The target was polynucleotide kinase, or possibly one domain of it.

Target sequence: MKIATWDIDGVIFLGEDLPGCTPRPNDFIITGRSFEEADETLEMLHERGIHNRVFFNPIPFHKKTRESSGIHKANTIIYLLRNGYDVVYHFEDDPIQEEIIEKMVPEIKVIRINHKNEIELENVRQGER

Starting minibinder, of 63 residues: MRKKLTPEDADFIIDAFIEGSKGQPPEVVRANRRAFKELLKSYGTDFPTPEQLRKAREWIAKL

Predicted complex (target, then binder):
Amino acid sequence: MKIATWDIDGVIFLGEDLPGCTPRPNDFIITGRSFEEADETLEMLHERGIHNRVFFNPIPFHKKTRESSGIHKANTIIYLLRNGYDVVYHFEDDPIQEEIIEKMVPEIKVIRINHKNEIELENVRQGER
Amino acid sequence: MRKKLTPEDADFIIDAFIEGSKGQPPEVVRANRRAFKELLKSYGTDFPTPEQLRKAREWIAKL
Repeated sequence: MKIATWDIDGVIFLGEDLPGCTPRPNDFIITGRSFEEADETLEMLHERGIHNRVFFNPIPFHKKTRESSGIHKANTIIYLLRNGYDVVYHFEDDPIQEEIIEKMVPEIKVIRINHKNEIELENVRQGER
Repeated sequence: MRKKLTPEDADFIIDAFIEGSKGQPPEVVRANRRAFKELLKSYGTDFPTPEQLRKAREWIAKL
């Protein structure tokens, strides 16, 4: 069964109260969020009815970068492939992380998500512009 | 960065966005439709196929 992996920030959540994509139930979530953030993150996902397995970033909150988050996601995808999961797609919003994942895991396809217009509309509503 | 997808890839992506929107509040459905529209634009003329584009347009038009 072909599956995908999904980022949280910029993909599933676009901000504090702004929803994004909802992953398919059988897909996995791979996030740059650290284990220190896990309890809060799972609560947010569960409030949306999202119960997919989540792979958190082992790098501590204060040490992570866009680059280390991309590497974590690539390594997790490699781990899933080695364990027999047919990962074919990864949904990502960050072009830096997209490039890293594509370089490290050339056999999958990174699908770049862009919520720019939705984010701008939400900012206008909240800012009364 | 233009990426060429196969018809099978396009089917997966279309179905994933439709499935993810099922039973969701209108705000979530709208966010998914906008993201999908931007994704279609980013892949250009080779994605979707005429049949997939029709399916995608029908889904997007429901809001």

All structures and effects on binding described here were inferred by computation, and none was measured.

In the first round, L5->N ranked worse than the starting design, which remained the template. The leucine, in the binder's N-terminal loop, had rested against target I111, whereas the asparagine variant could not be placed reliably. A polar amide was probably a poor partner for that hydrophobic strand residue.

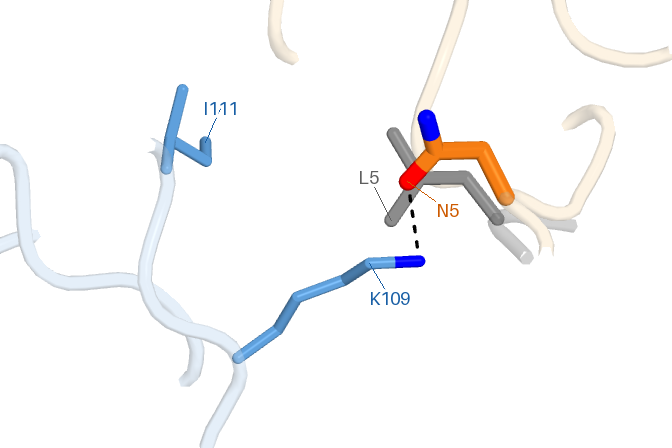
L5->N near target K109 and I111, with the old side chain in gray, the new one in orange and target residues in blue. Dashes in these pictures mark polar contacts in a single prediction; only those that persist from model to model count as bonds in the text.

L5->G was also disfavored by the calculation, and its binding mode was uncertain. Glycine offered no side chain to target I111 and may have loosened the loop, so leucine stayed.

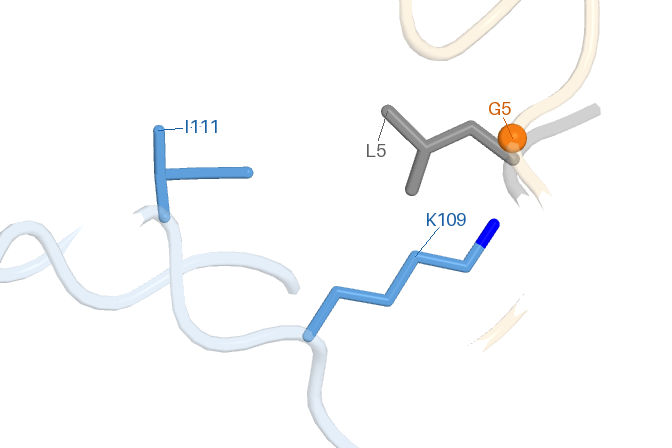
L5->G beside target K109 and I111.

The next round paired A35->L with E38->Q in the binder's second helix, and predicted affinity was higher. The alanine had only grazed the target, while leucine reached target L14, G20, I113 and H115. Glutamine still lay against target N114 but lacked the glutamate's hydrogen bond to N117, and binder A31 lost contact with target G20. Better filling of a partly hydrophobic patch may have helped, as may removing a negative charge near target E118. Both substitutions entered the template.

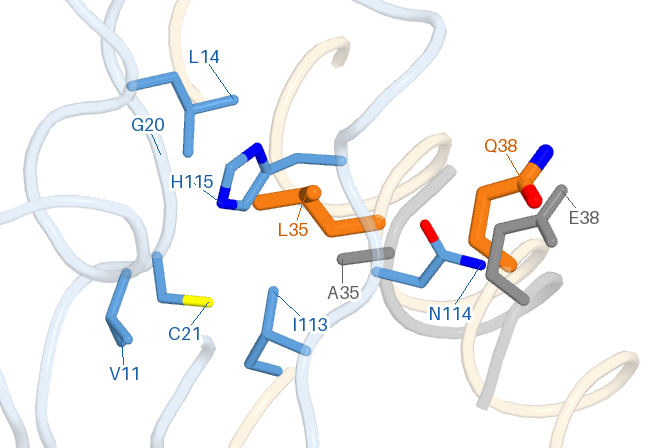
A35->L and E38->Q among target L14, G20, I113, N114 and H115.

K3->H with D9->W was expected to reduce affinity sharply, and no dependable complex emerged. In the template, the loop residue K3 hydrogen-bonded to the backbone of target P106 and I108. D9, in the first helix, hydrogen-bonded to target Y89 and formed a salt bridge with K109. Histidine lacks lysine's reach and tryptophan lacks aspartate's charge, so either could have been responsible.

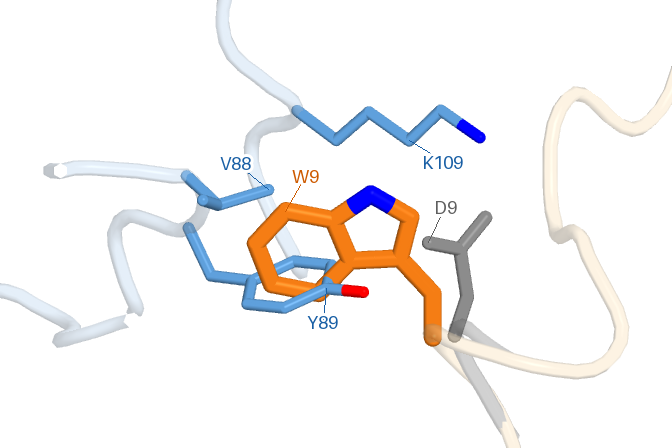
D9->W laid onto the earlier design's pose, with target V88, Y89 and K109.

Together, L5->V and Q24->F made the design more likely to bind, by the model, and both were carried forward. In the loop between the binder's first two helices, Q24 had lain against target T22; phenylalanine extended that contact to G49 and I50. Binder G20 and N32 also gained hydrogen bonds to target T22. Valine made no lasting contact where leucine had by then only brushed target I111. Binder K3 traded its backbone hydrogen bonds for a salt bridge with target E102, and binder V28 left target R48. The aromatic ring's extra packing was a plausible source of the gain, though it was not tested alone.

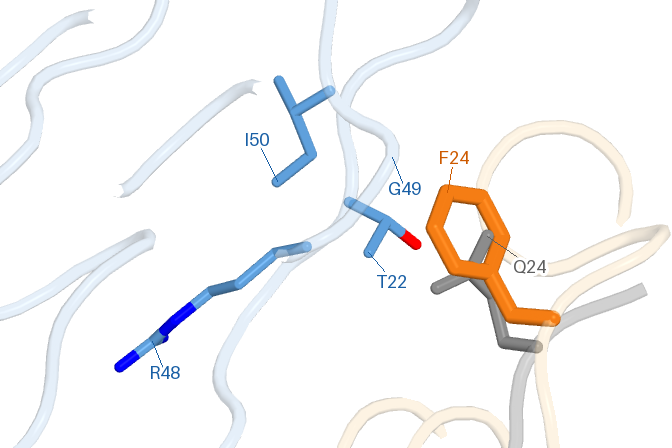
Q24->F with target T22, R48, G49 and I50.

A31->S, L35->R and Q38->E, all in the second helix, ranked far worse and left the binder's position unresolved. In the template, A31 sat against target P19, L35 covered target L14, G20, C21 and H115, and Q38 lay loosely near target N114, N117 and E118. The round put polar groups in place of two nonpolar side chains and an acid near target E118, and their effects could not be separated.

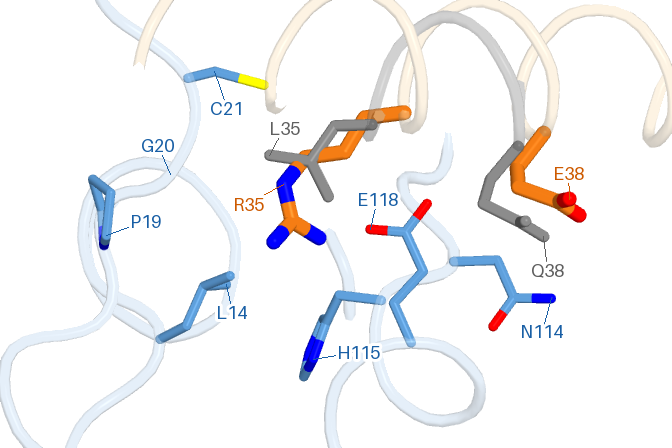
L35->R and Q38->E near target L14, C21, N114, H115 and E118.

Predicted affinity was much lower with E8->R and S21->R in the first helix, and no trustworthy pose was found. Binder E8 had formed a salt bridge with target K2, which arginine would be expected to repel. Binder S21 had scarcely met target T22, and a long side chain there may have been hard to accommodate.

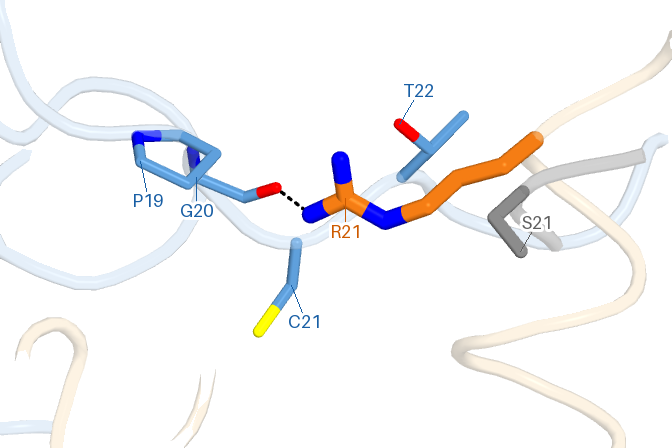
S21->R beside target P19, G20, C21 and T22.

The calculation strongly disfavored the combination of A16->F, F24->S and Y43->M, giving no reliable arrangement of the chains. A16, in the binder's first helix, had fitted against target W6, where a ring might crowd the surface. Serine gave up the ring that binder F24 laid on target T22, G49 and I50. Y43, in the second helix, had only skimmed target I111. No single substitution could be blamed.

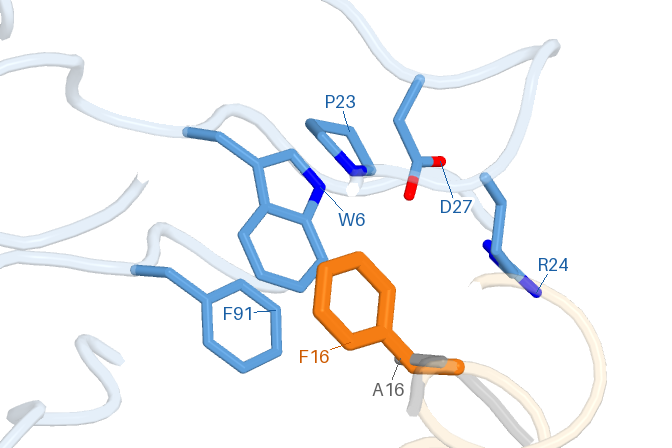
A16->F laid onto the earlier design's pose, with target W6, P23, R24 and F91.

On its own, L35->R ranked far worse. Arginine kept the leucine's contacts with target L14, G20 and C21 but not H115. Farther away, binder F12 lost target I3, A16 lost target W6, and binder G20 lost its hydrogen bond to target T22. In this template, the longer, charged side chain seemed to disturb the seating of the first helix as well.

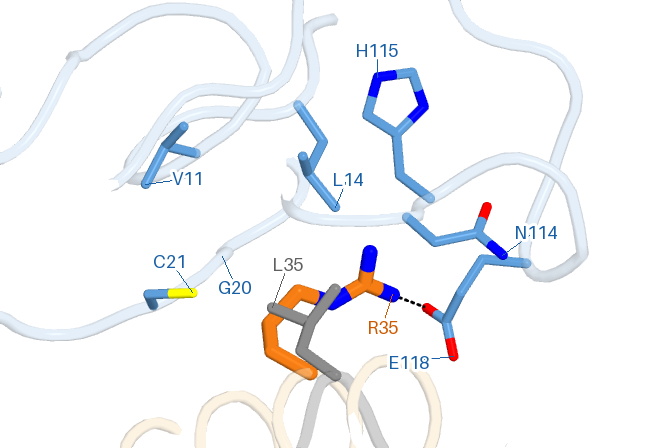
L35->R among target L14, G20, C21, H115 and E118.

Q38->W with Y43->E left the design much less likely to bind, by the model, and without a well-defined pose. Both original residues had been peripheral, Q38 near target N114 and Y43 near target I111. Their slight contacts did not explain the loss, although added bulk at the former or charge beside an isoleucine might have contributed.

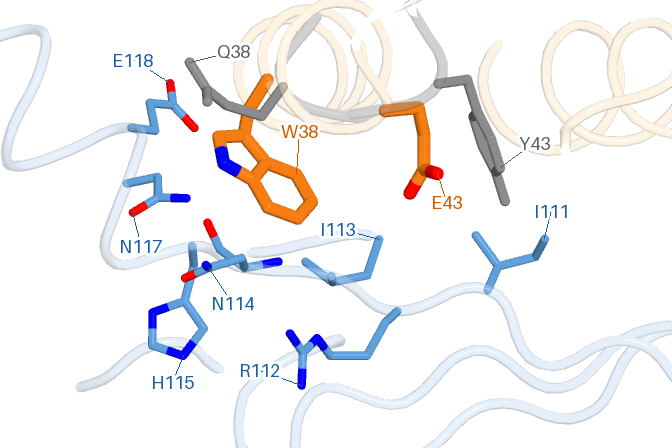
Q38->W and Y43->E along target I111, R112, N114, N117 and E118.

A31->S, L35->R and P48->L were together expected to enhance affinity, and all joined the template. Serine preserved the alanine's packing on target P19 and added hydrogen bonds to the backbone of target P19 and G20. Arginine retained target L14 and C21 from the leucine's wider patch, while binder loop position 48 had no persistent target contact before or after. The binder's N-terminus engaged further, with R2 against target R112, K3 against target E102 and K4 hydrogen-bonded through its backbone to target K109. Binder N32 lost a hydrogen bond to target G20, and R34 its salt bridge with target E118.

The effect of R35 thus depended on context. The earlier, far worse combination with S31 and R35 had differed only in carrying E38 and P48, so glutamine at 38, leucine at 48 or both appeared to matter.

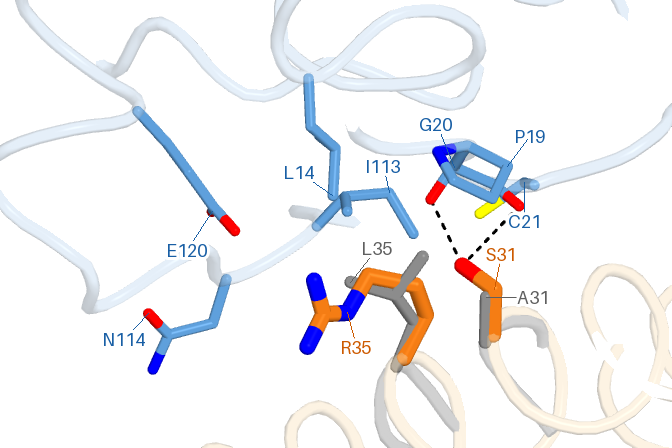
L35->R and A31->S with target L14, P19, G20 and C21.

With D9->W and K41->E, predicted affinity fell steeply and the placement became unreliable. K41, in the second helix, had made no sustained target contact, whereas D9 still engaged target Y89 and K109. Losing the aspartate's hydrogen bond and salt bridge was the likelier cause, consistent with the earlier W9 variant, though neither round isolated it.

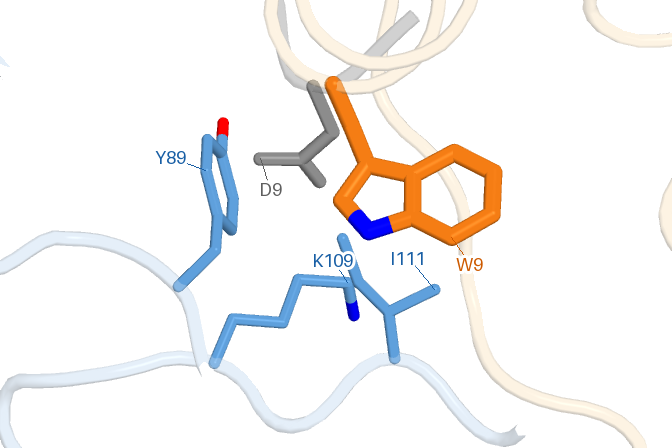
D9->W near target Y89, K109 and I111.

F12->H plus Y43->A was heavily disfavored by the calculation, which settled on no credible complex. F12, in the binder's first helix, had nestled among target K2, I3, A4, R24, V88, Y89 and F91, a largely hydrophobic site probably ill suited to the smaller, more polar histidine. Alanine also removed the hydrogen bond that binder Y43 now made to the backbone of target R112.

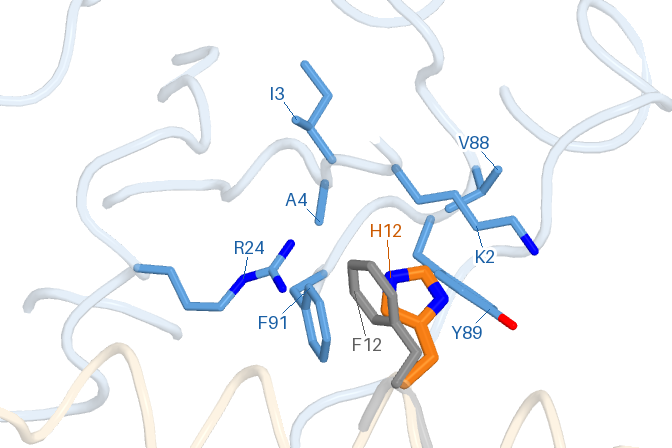
F12->H laid onto the earlier design's pose, with target A4, R24, V88, Y89 and F91.

Q38->L left predicted affinity about the same, and the template kept glutamine. Leucine lay against target N114 as glutamine had, suggesting that the amide was dispensable. Binder R2 lost target R112 and S31 lost its hydrogen bond to target G20, at no evident net cost.

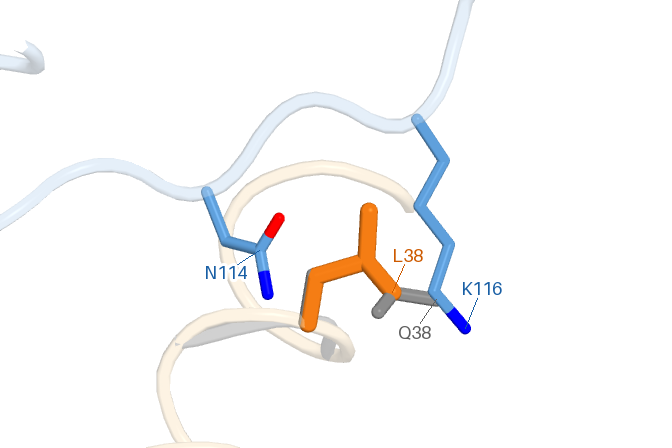
Q38->L beside target N114 and K116.

A round combining F24->Q and Y43->H ranked much worse, with the binding mode in doubt. It removed the ring covering target T22, G49 and I50, and shortened the side chain that had reached the backbone of target R112. Either loss could have mattered.

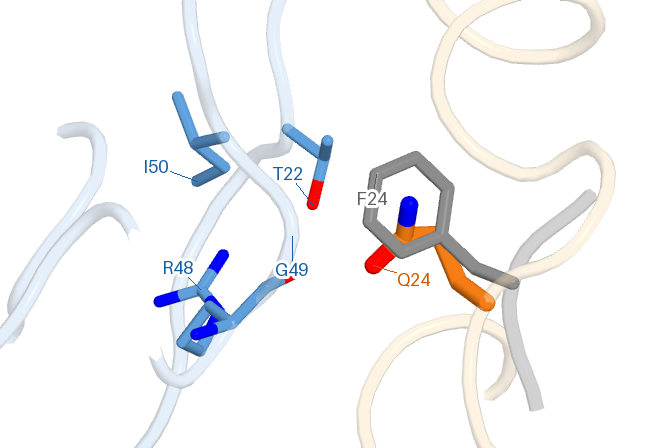
F24->Q with target T22, R48, G49 and I50.

V5->L was favored by the calculation, returning the starting leucine to the template. Both side chains only brushed target K109 and I111, and binder S31 lost its hydrogen bond to target G20, so the contacts did not account for the gain. Alongside the asparagine and glycine results, it suggested a preference for a sizeable hydrophobic residue here.

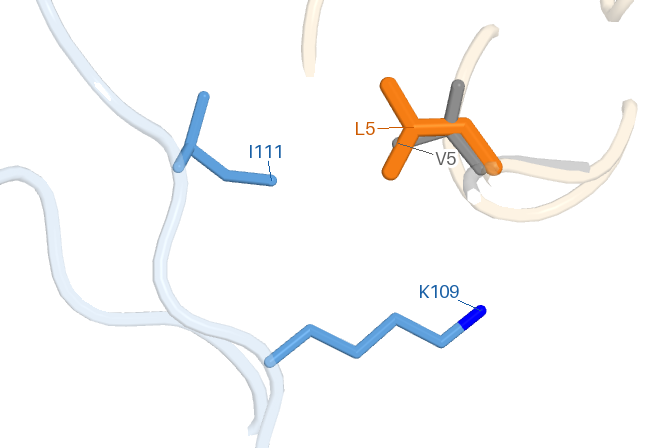
V5->L near target K109 and I111.

That design was the best overall. It ranked far better than the start, had a confidently predicted interface, and carried Q24->F, A31->S, A35->R, E38->Q and P48->L.

Final sequence: MRKKLTPEDADFIIDAFIEGSKGFPPEVVRSNRRRFKQLLKSYGTDFLTPEQLRKAREWIAKL

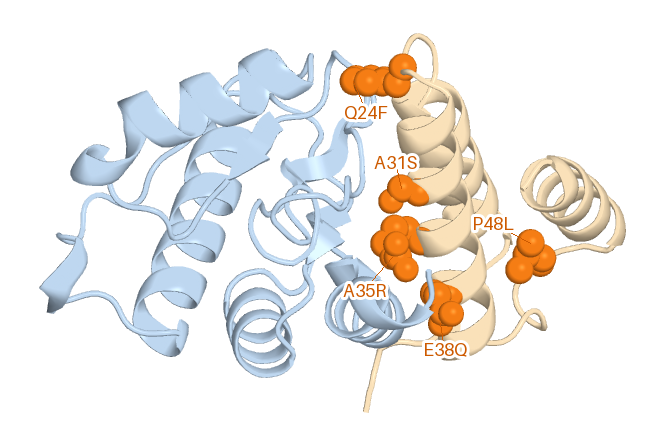
The final complex, with the target in pale blue, the binder in pale orange and side chains that differ from the start as orange spheres.

For this target, the predictions favored a first helix with an aromatic F12 against target A4, Y89 and F91, and a small A16 against target W6. Acidic residues flanked these, with binder E8, D9 and D15 pairing with target K2, K109 and R24, respectively. In the loops, the preferred residues were leucine at binder position 5, near target I111, and phenylalanine at 24, over target T22, G49 and I50. Along the second helix, binder S31 and N32 hydrogen-bonded to the target's P19–T22 loop, and Y43 reached the backbone of target R112. Binder R35 packed on target L14 and C21 and finally paired with E118, but was favored only alongside S31, Q38 and L48. Position 38 accepted glutamine or leucine.

The calculations argued against asparagine or glycine at binder position 5, and against introducing R35 alone. They also disfavored every variant that replaced binder E8, D9, F12, A16, F24 or Y43, although each of those warnings came from combined substitutions.